Client: The target is the ribosomal-protein-serine acetyltransferase from Edwardsiella, and the starting design is a 63-residue minibinder. How does it sit?

Target: MQHTILQAGPELQLIPAHPRFAQALFTLVEQNREYLCRFLSWPHSMVHVDNLSQSLHAQAEAHHAGSARHYIIHYQQHCIGVIALNSIDHQRRCAPIGYWLAQSYQGKGLISASLQALMQHYVARREVTRFVIQCISDNLRSNAVARRNGFTLVETRHQACELEGIRYDQNTYLRRFD

Starting design: MDVEKNIISYIVYEGEKYVRVKYKGKIYLYRKTEDGEYILLKIYPEEYLKKSFIEIIDIIENQ

Predicted starting complex, target first:
């Protein structure tokens, strides 16, 4: 198994995804489902720990192969969310970042610290030089996270996202290290 | 075609403005000048819209 843990700050670690986290992560999704569903579609269908276990297995395989990098965010020894390079274009050295955090851990700088550790690690390894964050334009928190962490708004697509029958604009943010 | 009625995205990159226009199964990438004119840079099939934004940056940077 790949075991490289990223240190993101005091008591804050990014631990490679693995099926052993399935129950802890599923419990976290159950506790935060309504909150996460405000801007995400997948929590509606994550109704069994087995679904998450299968997803984590696939994520662990992709992480090992280097086609993506998937992490569980641990803070003070608790699973609080996830952060990932959802795919890696190795020729262009570009990767879209995805993340979510349990509601009670918002506003503590934990996502910013996790982003910095993730980006610093893969820039230092010369695997990635361009990071992308995409979010719904009305998701004020996610847009603020991107801007606060040095990302620049580069595109707005009209009605590119649909949640529960409603279409939303999508913003694309870019941060370059080349 | 009426470019402005068919715009599907607005792009700002390195101080320049661009739009993507969808029309009859194709995507048109224009640079928008300060005068409000549209200069066509590239035409590609609509399937390209499904690819990551980085591919658009690659097109722009290779002009």
């Amino acid at each position: 198994m790949q075991h490289t843990i990223l240190q993101a700050g005091p008591e804050l670690q990014l631990i490679p995804a693995h099926p052993r986290f399935a129950q802890a992560l599923f419990t976290l999704v159950e506790q935060n489902r309504e909150y996460l569903c405000r801007f995400l579609s997948w929590p509606h269908s994550m109704v069994h720990v087995d679904n998450l276990s299968q997803s984590l297995h696939a994520q662990a395989e992709a992480h090992h192969a280097g086609s993506a990098r998937h992490y569980i965010i641990h803070y003070q020894q608790h699973c609080i969310g996830v952060i990932a390079l959802n795919s890696i274009d190795h020729q262009r050295r570009c990767a879209p970042i995805g993340y979510w955090l349990a509601q009670s851990y918002q506003g503590k700088g934990l996502i910013s610290a996790s982003l910095q550790a993730l980006m610093q690690h893969y820039v230092a390894r010369r695997e990635v030089t361009r990071f992308v964050i995409q979010c719904i334009s009305d998701n004020l928190r996610s847009n603020a996270v991107a801007r606060r962490n040095g990302f620049t708004l580069v595109e707005t697509r009209h009605q590119a996202c649909e949640l529960e029958g409603i279409r939303y604009d999508q913003n694309t943010y870019l941060r370059r290290f080349d | 075609m009426d470019v402005e009625k068919n715009i599907i995205s607005y792009i700002v990159y390195e101080g320049e403005k661009y739009v993507r226009v969808k029309y009859k199964g194709k995507i048109y990438l224009y640079r928008k000048t300060e005068d409000g004119e549209y200069i066509l840079l590239k035409i590609y099939p609509e399937e390209y819209l499904k690819k990551s934004f980085i591919e658009i940056i690659d097109i722009i940077e290779n002009q």

Consultant: Every structure and outcome here is a computed prediction, with no assay behind it. The binder's first strand runs along a target strand, with I8, Y10 and V12 making backbone hydrogen bonds to the target's H158, T156 and V154. Binder residues S9, I11 and R20 gather around target E155, while Y13 and E14 reach target R176.

On the binder's helix, F53 rests against target V154, E155 and T172, and I54 against R92 and C94. Further along, D58 forms a salt bridge with target R92, and E61 with R130 and R176.

Client: Each step mutates the best binder so far, the incumbent. What does F53→V do?

Consultant: It is an equally good predicted binder, so the start remains the incumbent. The smaller helix side chain gives up target V154 and E155, keeps T172 and finds V132, while binder D58 gains a salt bridge to R130. The gains may simply offset the losses.

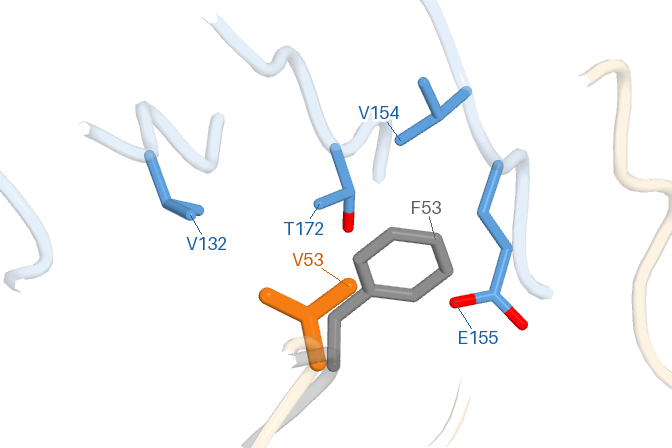
F53→V beside target V132, V154, E155 and T172, with the old side chain gray, the new one orange and target residues blue. Dashes in these pictures mark polar contacts in a single prediction; a bond that most other predictions lack is treated as absent in the text.

Client: What about S9→T/Y13→I?

Consultant: That is expected to be a weaker binder, and it is dropped. T9 loses serine's hydrogen bond to target E155 and its contact with R157. I13 lies against V154 but cannot hydrogen-bond to R176. The binder moves, breaking its backbone bonds to T156 and H158. That loosened strand pairing is a plausible cause, though either mutation could be responsible.

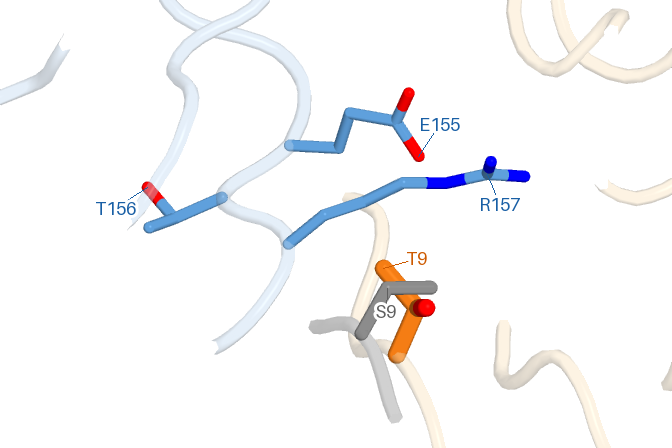
S9→T with target E155, T156 and R157.

Client: And I11→S?

Consultant: A poorer predicted binder, so I11 stays. Serine still touches target E155 and even adds a hydrogen bond to it, but binder F53 loses contact with T172. I infer that a polar bond does not repay the loss of nonpolar bulk on this part of the strand.

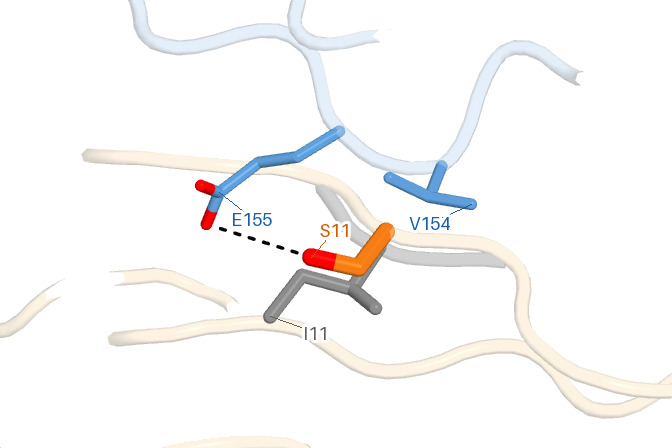
I11→S with target V154 and E155.

Client: How does E55→W fare?

Consultant: It is expected to bind more weakly and is set aside. E55, on the helix, only grazes target R92, and tryptophan finds no lasting partner. The binder settles differently, with F53 leaving target V154, E155 and T172 for C94 and P96. The contacts do not show why so peripheral a change moves it.

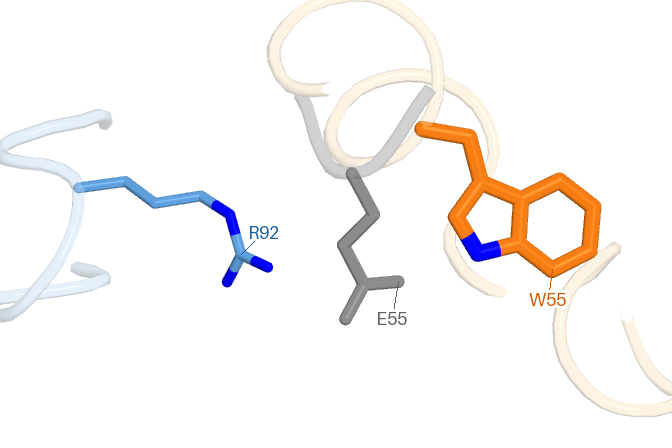
E55→W with target R92.

Client: What happens with Y10→D?

Consultant: This is a better predicted binder and becomes the incumbent. The backbone bond to target T156 survives, and D10 adds a hydrogen bond to H158. A short carboxylate is a good partner for histidine, and it probably helps fasten this end of the strand pairing.

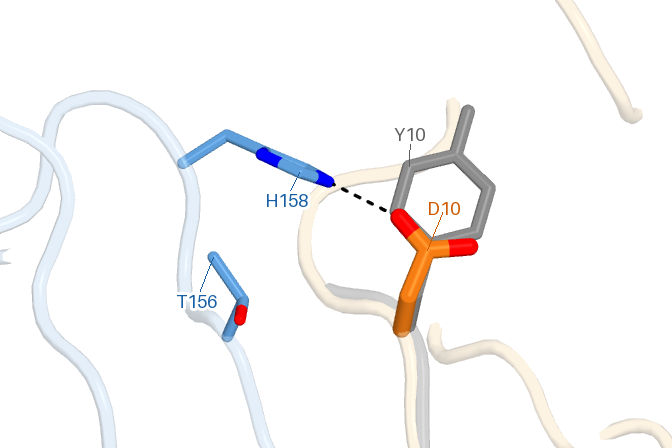
Y10→D with target T156 and H158.

Client: From there, D10→N/D58→E?

Consultant: That is expected to be a much weaker binder, and neither mutation is kept. No reliable placement emerges, so there are no new contacts to read. Asparagine removes the charge beside target H158, and glutamate lengthens the side chain that pairs with R92. This step alone cannot divide the blame.

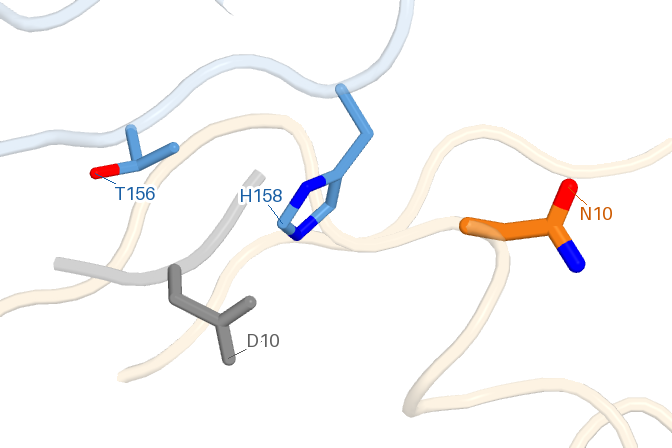
D10→N with target T156 and H158, the variant laid onto the earlier design's pose.

Client: What does I11→W give?

Consultant: A far poorer predicted binder, with no trustworthy position on the target, so it is discarded. Isoleucine fits against target E155, where an indole ring may be too large. Taken with the serine result, this suggests the site prefers a medium-sized nonpolar side chain.

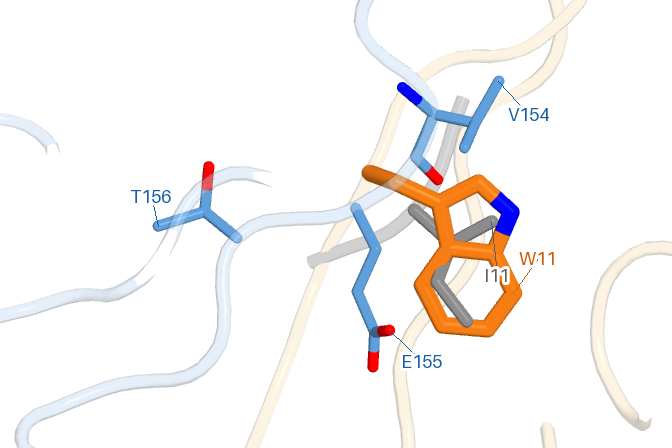
I11→W with target V154, E155 and T156.

Client: How about Y13→F/I54→M?

Consultant: Predicted binding is about unchanged, and the incumbent stands. Y13 leans on target L174 and hydrogen-bonds to R176, whereas phenylalanine, lacking the hydroxyl, only brushes them. M54 keeps C94 and trades R92 for R130. The mutations could each be neutral, or they could cancel.

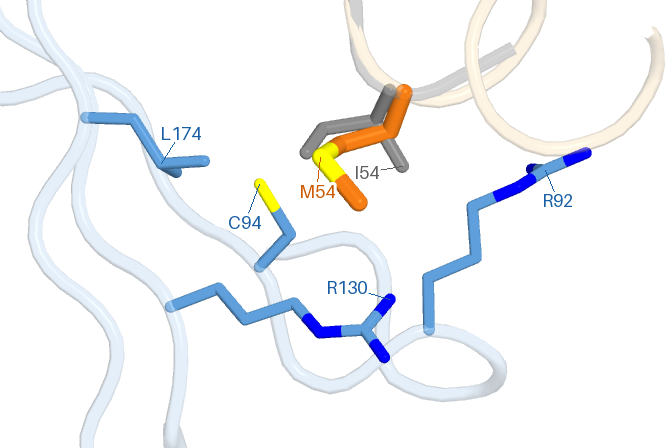
I54→M with target R92, C94, R130 and L174.

Client: And E55→D?

Consultant: It is neither a better nor a poorer predicted binder, so it is not adopted. Aspartate turns a glancing contact with target R92 into a salt bridge, while binder Y13 slips off L174. Binder D58 already pairs with that arginine, so another acid may add little.

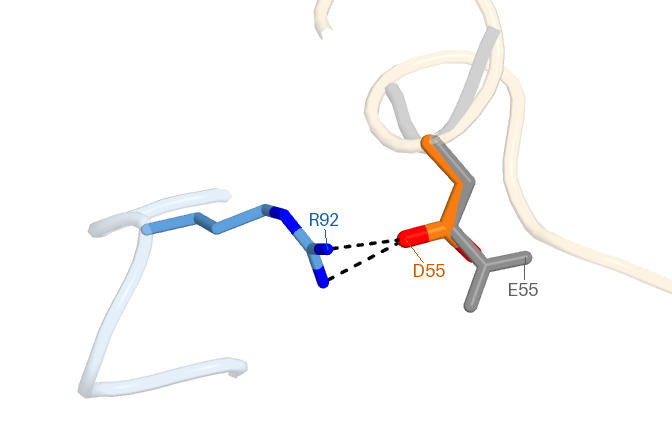
E55→D with target R92.

Client: What comes of I8→E?

Consultant: The variant is expected to be a much weaker binder, and I8 stays. The model cannot place it with confidence. I8 bonds to target H158 through its backbone, which glutamate could also do, so the contacts leave this unexplained. Isoleucine favors strand structure and may hold that backbone in shape.

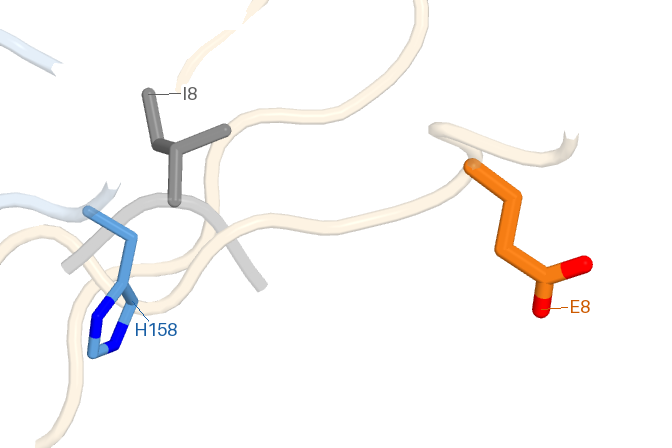
I8→E with target H158, the variant laid onto the earlier design's pose.

Client: What about K50→E/K51→N/F53→V?

Consultant: Together they make a better predicted binder, the new incumbent. In the loop, E50 only skims target R157, as the lysine did, and N51 loses a backbone hydrogen bond to it. V53 keeps V154 and T172 but releases E155. Elsewhere, binder E55 settles against R92, D58 pairs with R130 and E61 with R176, while Y13 leaves L174.

Removing positive charge near an arginine-rich surface plausibly helps. F53→V alone made no difference earlier, but that was in another background, and no one mutation can take the credit.

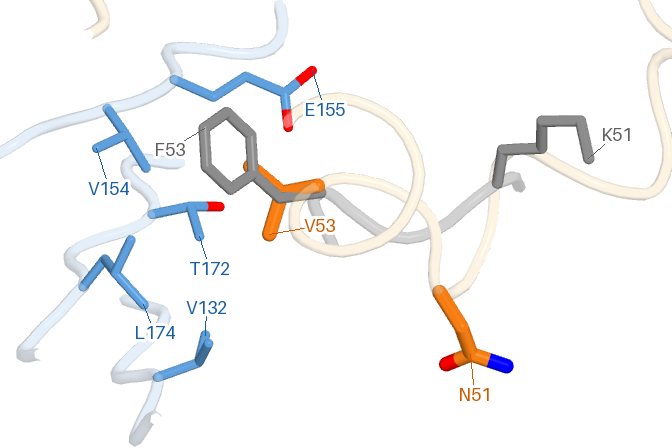
F53→V and K51→N with target V132, V154, E155, T172 and L174.

Client: How does D10→Y/V12→N turn out?

Consultant: It is expected to be a weaker binder and is not carried forward. Both strand positions keep their backbone bonds, to target T156 and V154, but tyrosine loses the hydrogen bond to H158. That agrees with the earlier gain from aspartate, although asparagine, a poorer strand former than valine, may contribute too.

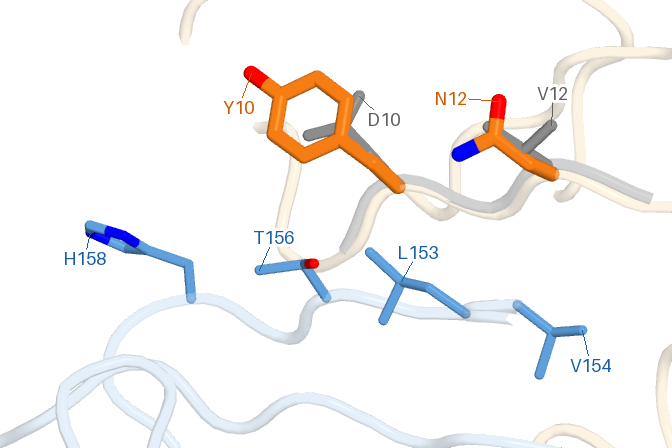
D10→Y and V12→N with target L153, V154, T156 and H158.

Client: And S9→D/R20→I?

Consultant: A much poorer predicted binder, which is dropped. It has no dependable bound arrangement. In the incumbent, S9 hydrogen-bonds to target E155, and R20, on the second strand, forms a salt bridge with it despite lying near R157. The pair removes that positive partner and puts an acid beside E155, so repulsion is a likely explanation.

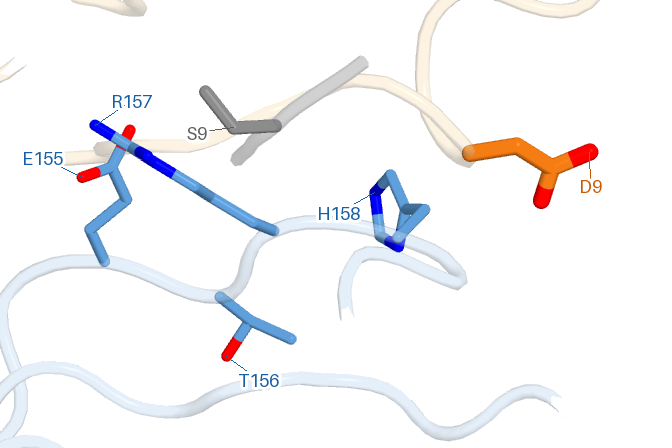
S9→D with target E155, T156, R157 and H158, the variant laid onto the earlier design's pose.

Client: What does I54→N/E61→T do?

Consultant: It is expected to bind more weakly, so the incumbent holds. I54 nestles among target R92, C94, R130 and V132, while asparagine keeps only C94 and a hydrogen bond to R130. Threonine loses E61's salt bridge to R176. Either the thinner packing or the missing charge could account for the result.

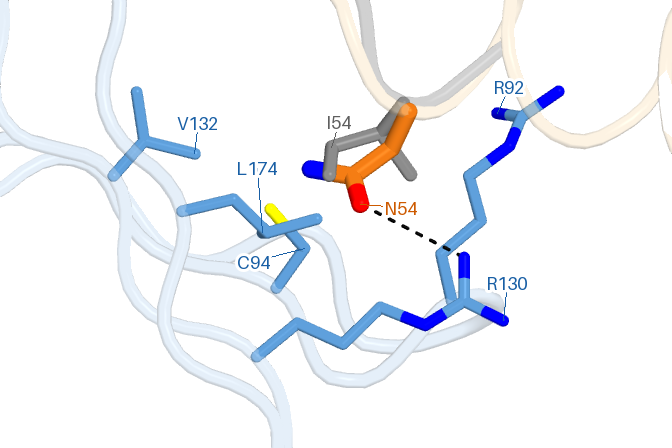
I54→N with target R92, C94, R130, V132 and L174.

Client: What about V21→A/E55→Y?

Consultant: This is expected to be a stronger binder, and it takes over as incumbent. The contacts do not explain why. Position 21, on the second strand, has no persistent contact with the target before or after. Y55 touches target R92 less than glutamate did, and binder I54 loses V132. An effect within the binder's own fold is possible, but that is conjecture.

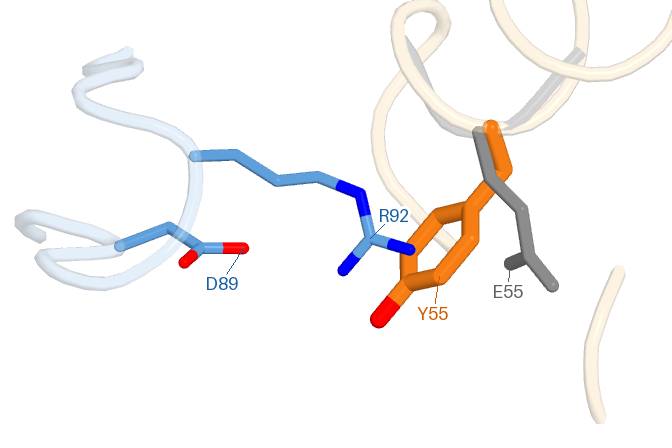
E55→Y with target D89 and R92.

Client: How does E61→P fare?

Consultant: It is a far poorer predicted binder, and E61 is retained. The salt bridge to target R176 disappears, and binder I54 and D58 both lose R130, though D58 lies closer against R92. Proline lacks both the charge and the backbone NH that a helix uses, so it probably disturbs its neighbors as well.

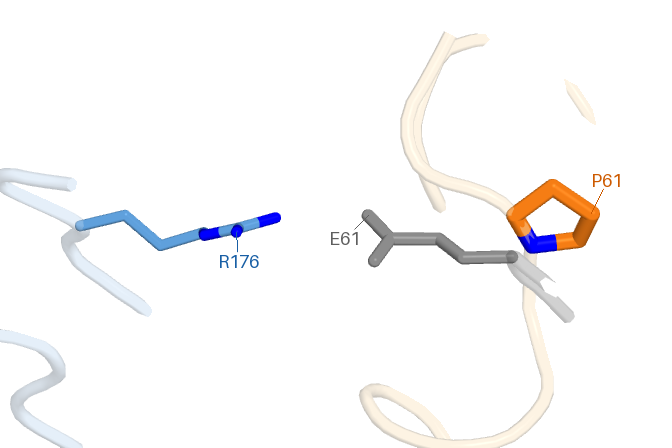
E61→P with target R176.

Client: And D58→E by itself?

Consultant: It is a comparable predicted binder, so D58 stays. Glutamate keeps the salt bridge to target R92 and rests along that side chain. It gives up R130, which binder E61 picks up. Either acid seems to serve, which points to D10→N as the likelier cause of the earlier pair's sharp decline, although the background has changed.

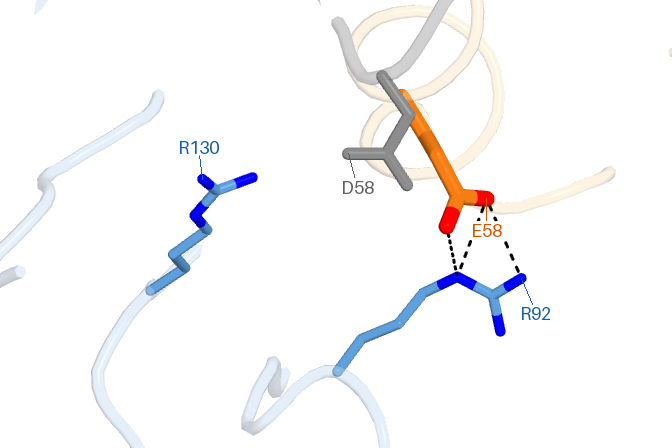
D58→E with target R92 and R130.

Client: What happens with I54→M alone?

Consultant: It is expected to be a stronger binder and becomes the incumbent. Methionine keeps target R92, C94 and R130 and extends to L174. Binder I11 gains contact with V154, while D58 loses its bridge to R130. The longer, flexible side chain probably fills this patch more fully. Its earlier neutral showing could reflect the accompanying Y13→F or the different background.

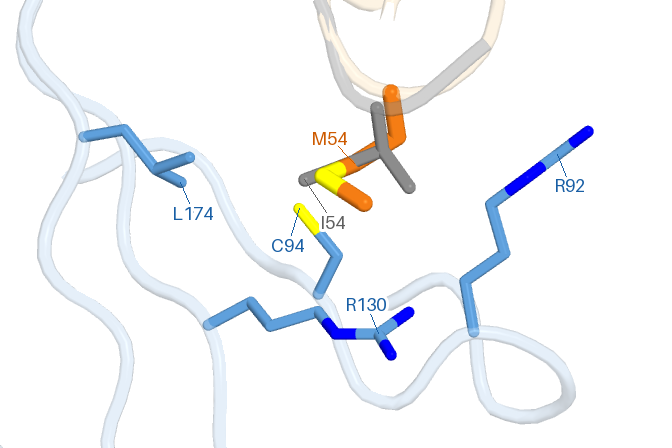
I54→M with target R92, C94, R130 and L174.

Client: Which design is best overall?

Consultant: That last one, a far better predicted binder than the start, with a confidently modelled interface. It carries Y10→D/V21→A/K50→E/K51→N/F53→V/I54→M/E55→Y. In this model, the binder's loop also engages target R157, with L49 lying against it and E50 forming a salt bridge.

Final design: MDVEKNIISDIVYEGEKYVRAKYKGKIYLYRKTEDGEYILLKIYPEEYLENSVMYIIDIIENQ

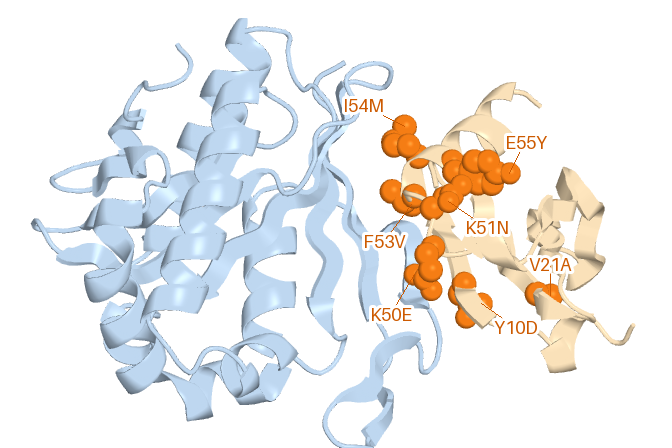
The final complex, with the target pale blue, the binder pale orange and side chains that differ from the start as orange spheres.

Client: So what does this target want from a binder?

Consultant: The predictions favor a strand whose positions 8, 10 and 12 pair with the backbone of target H158, T156 and V154. They prefer isoleucine at 8 and 11, and aspartate at 10 to meet H158. The best design also keeps S9 and R20 as partners for target E155, and Y13 for R176, though these were only changed alongside other positions.

On the helix, they favor nonpolar packing: valine or phenylalanine at 53 against target V154 and T172, and methionine at 54 reaching from C94 to L174. Acids suit the surrounding arginines, with either one at 58 for R92, glutamate at 61 for R176 and perhaps glutamate at 50 for R157.

They disfavor glutamate at 8, serine or tryptophan at 11, tryptophan at 55, proline at 61, and an acid at 9 combined with loss of R20. An added hydrogen bond or salt bridge does not reliably improve predicted binding, so each should be weighed against the packing it displaces.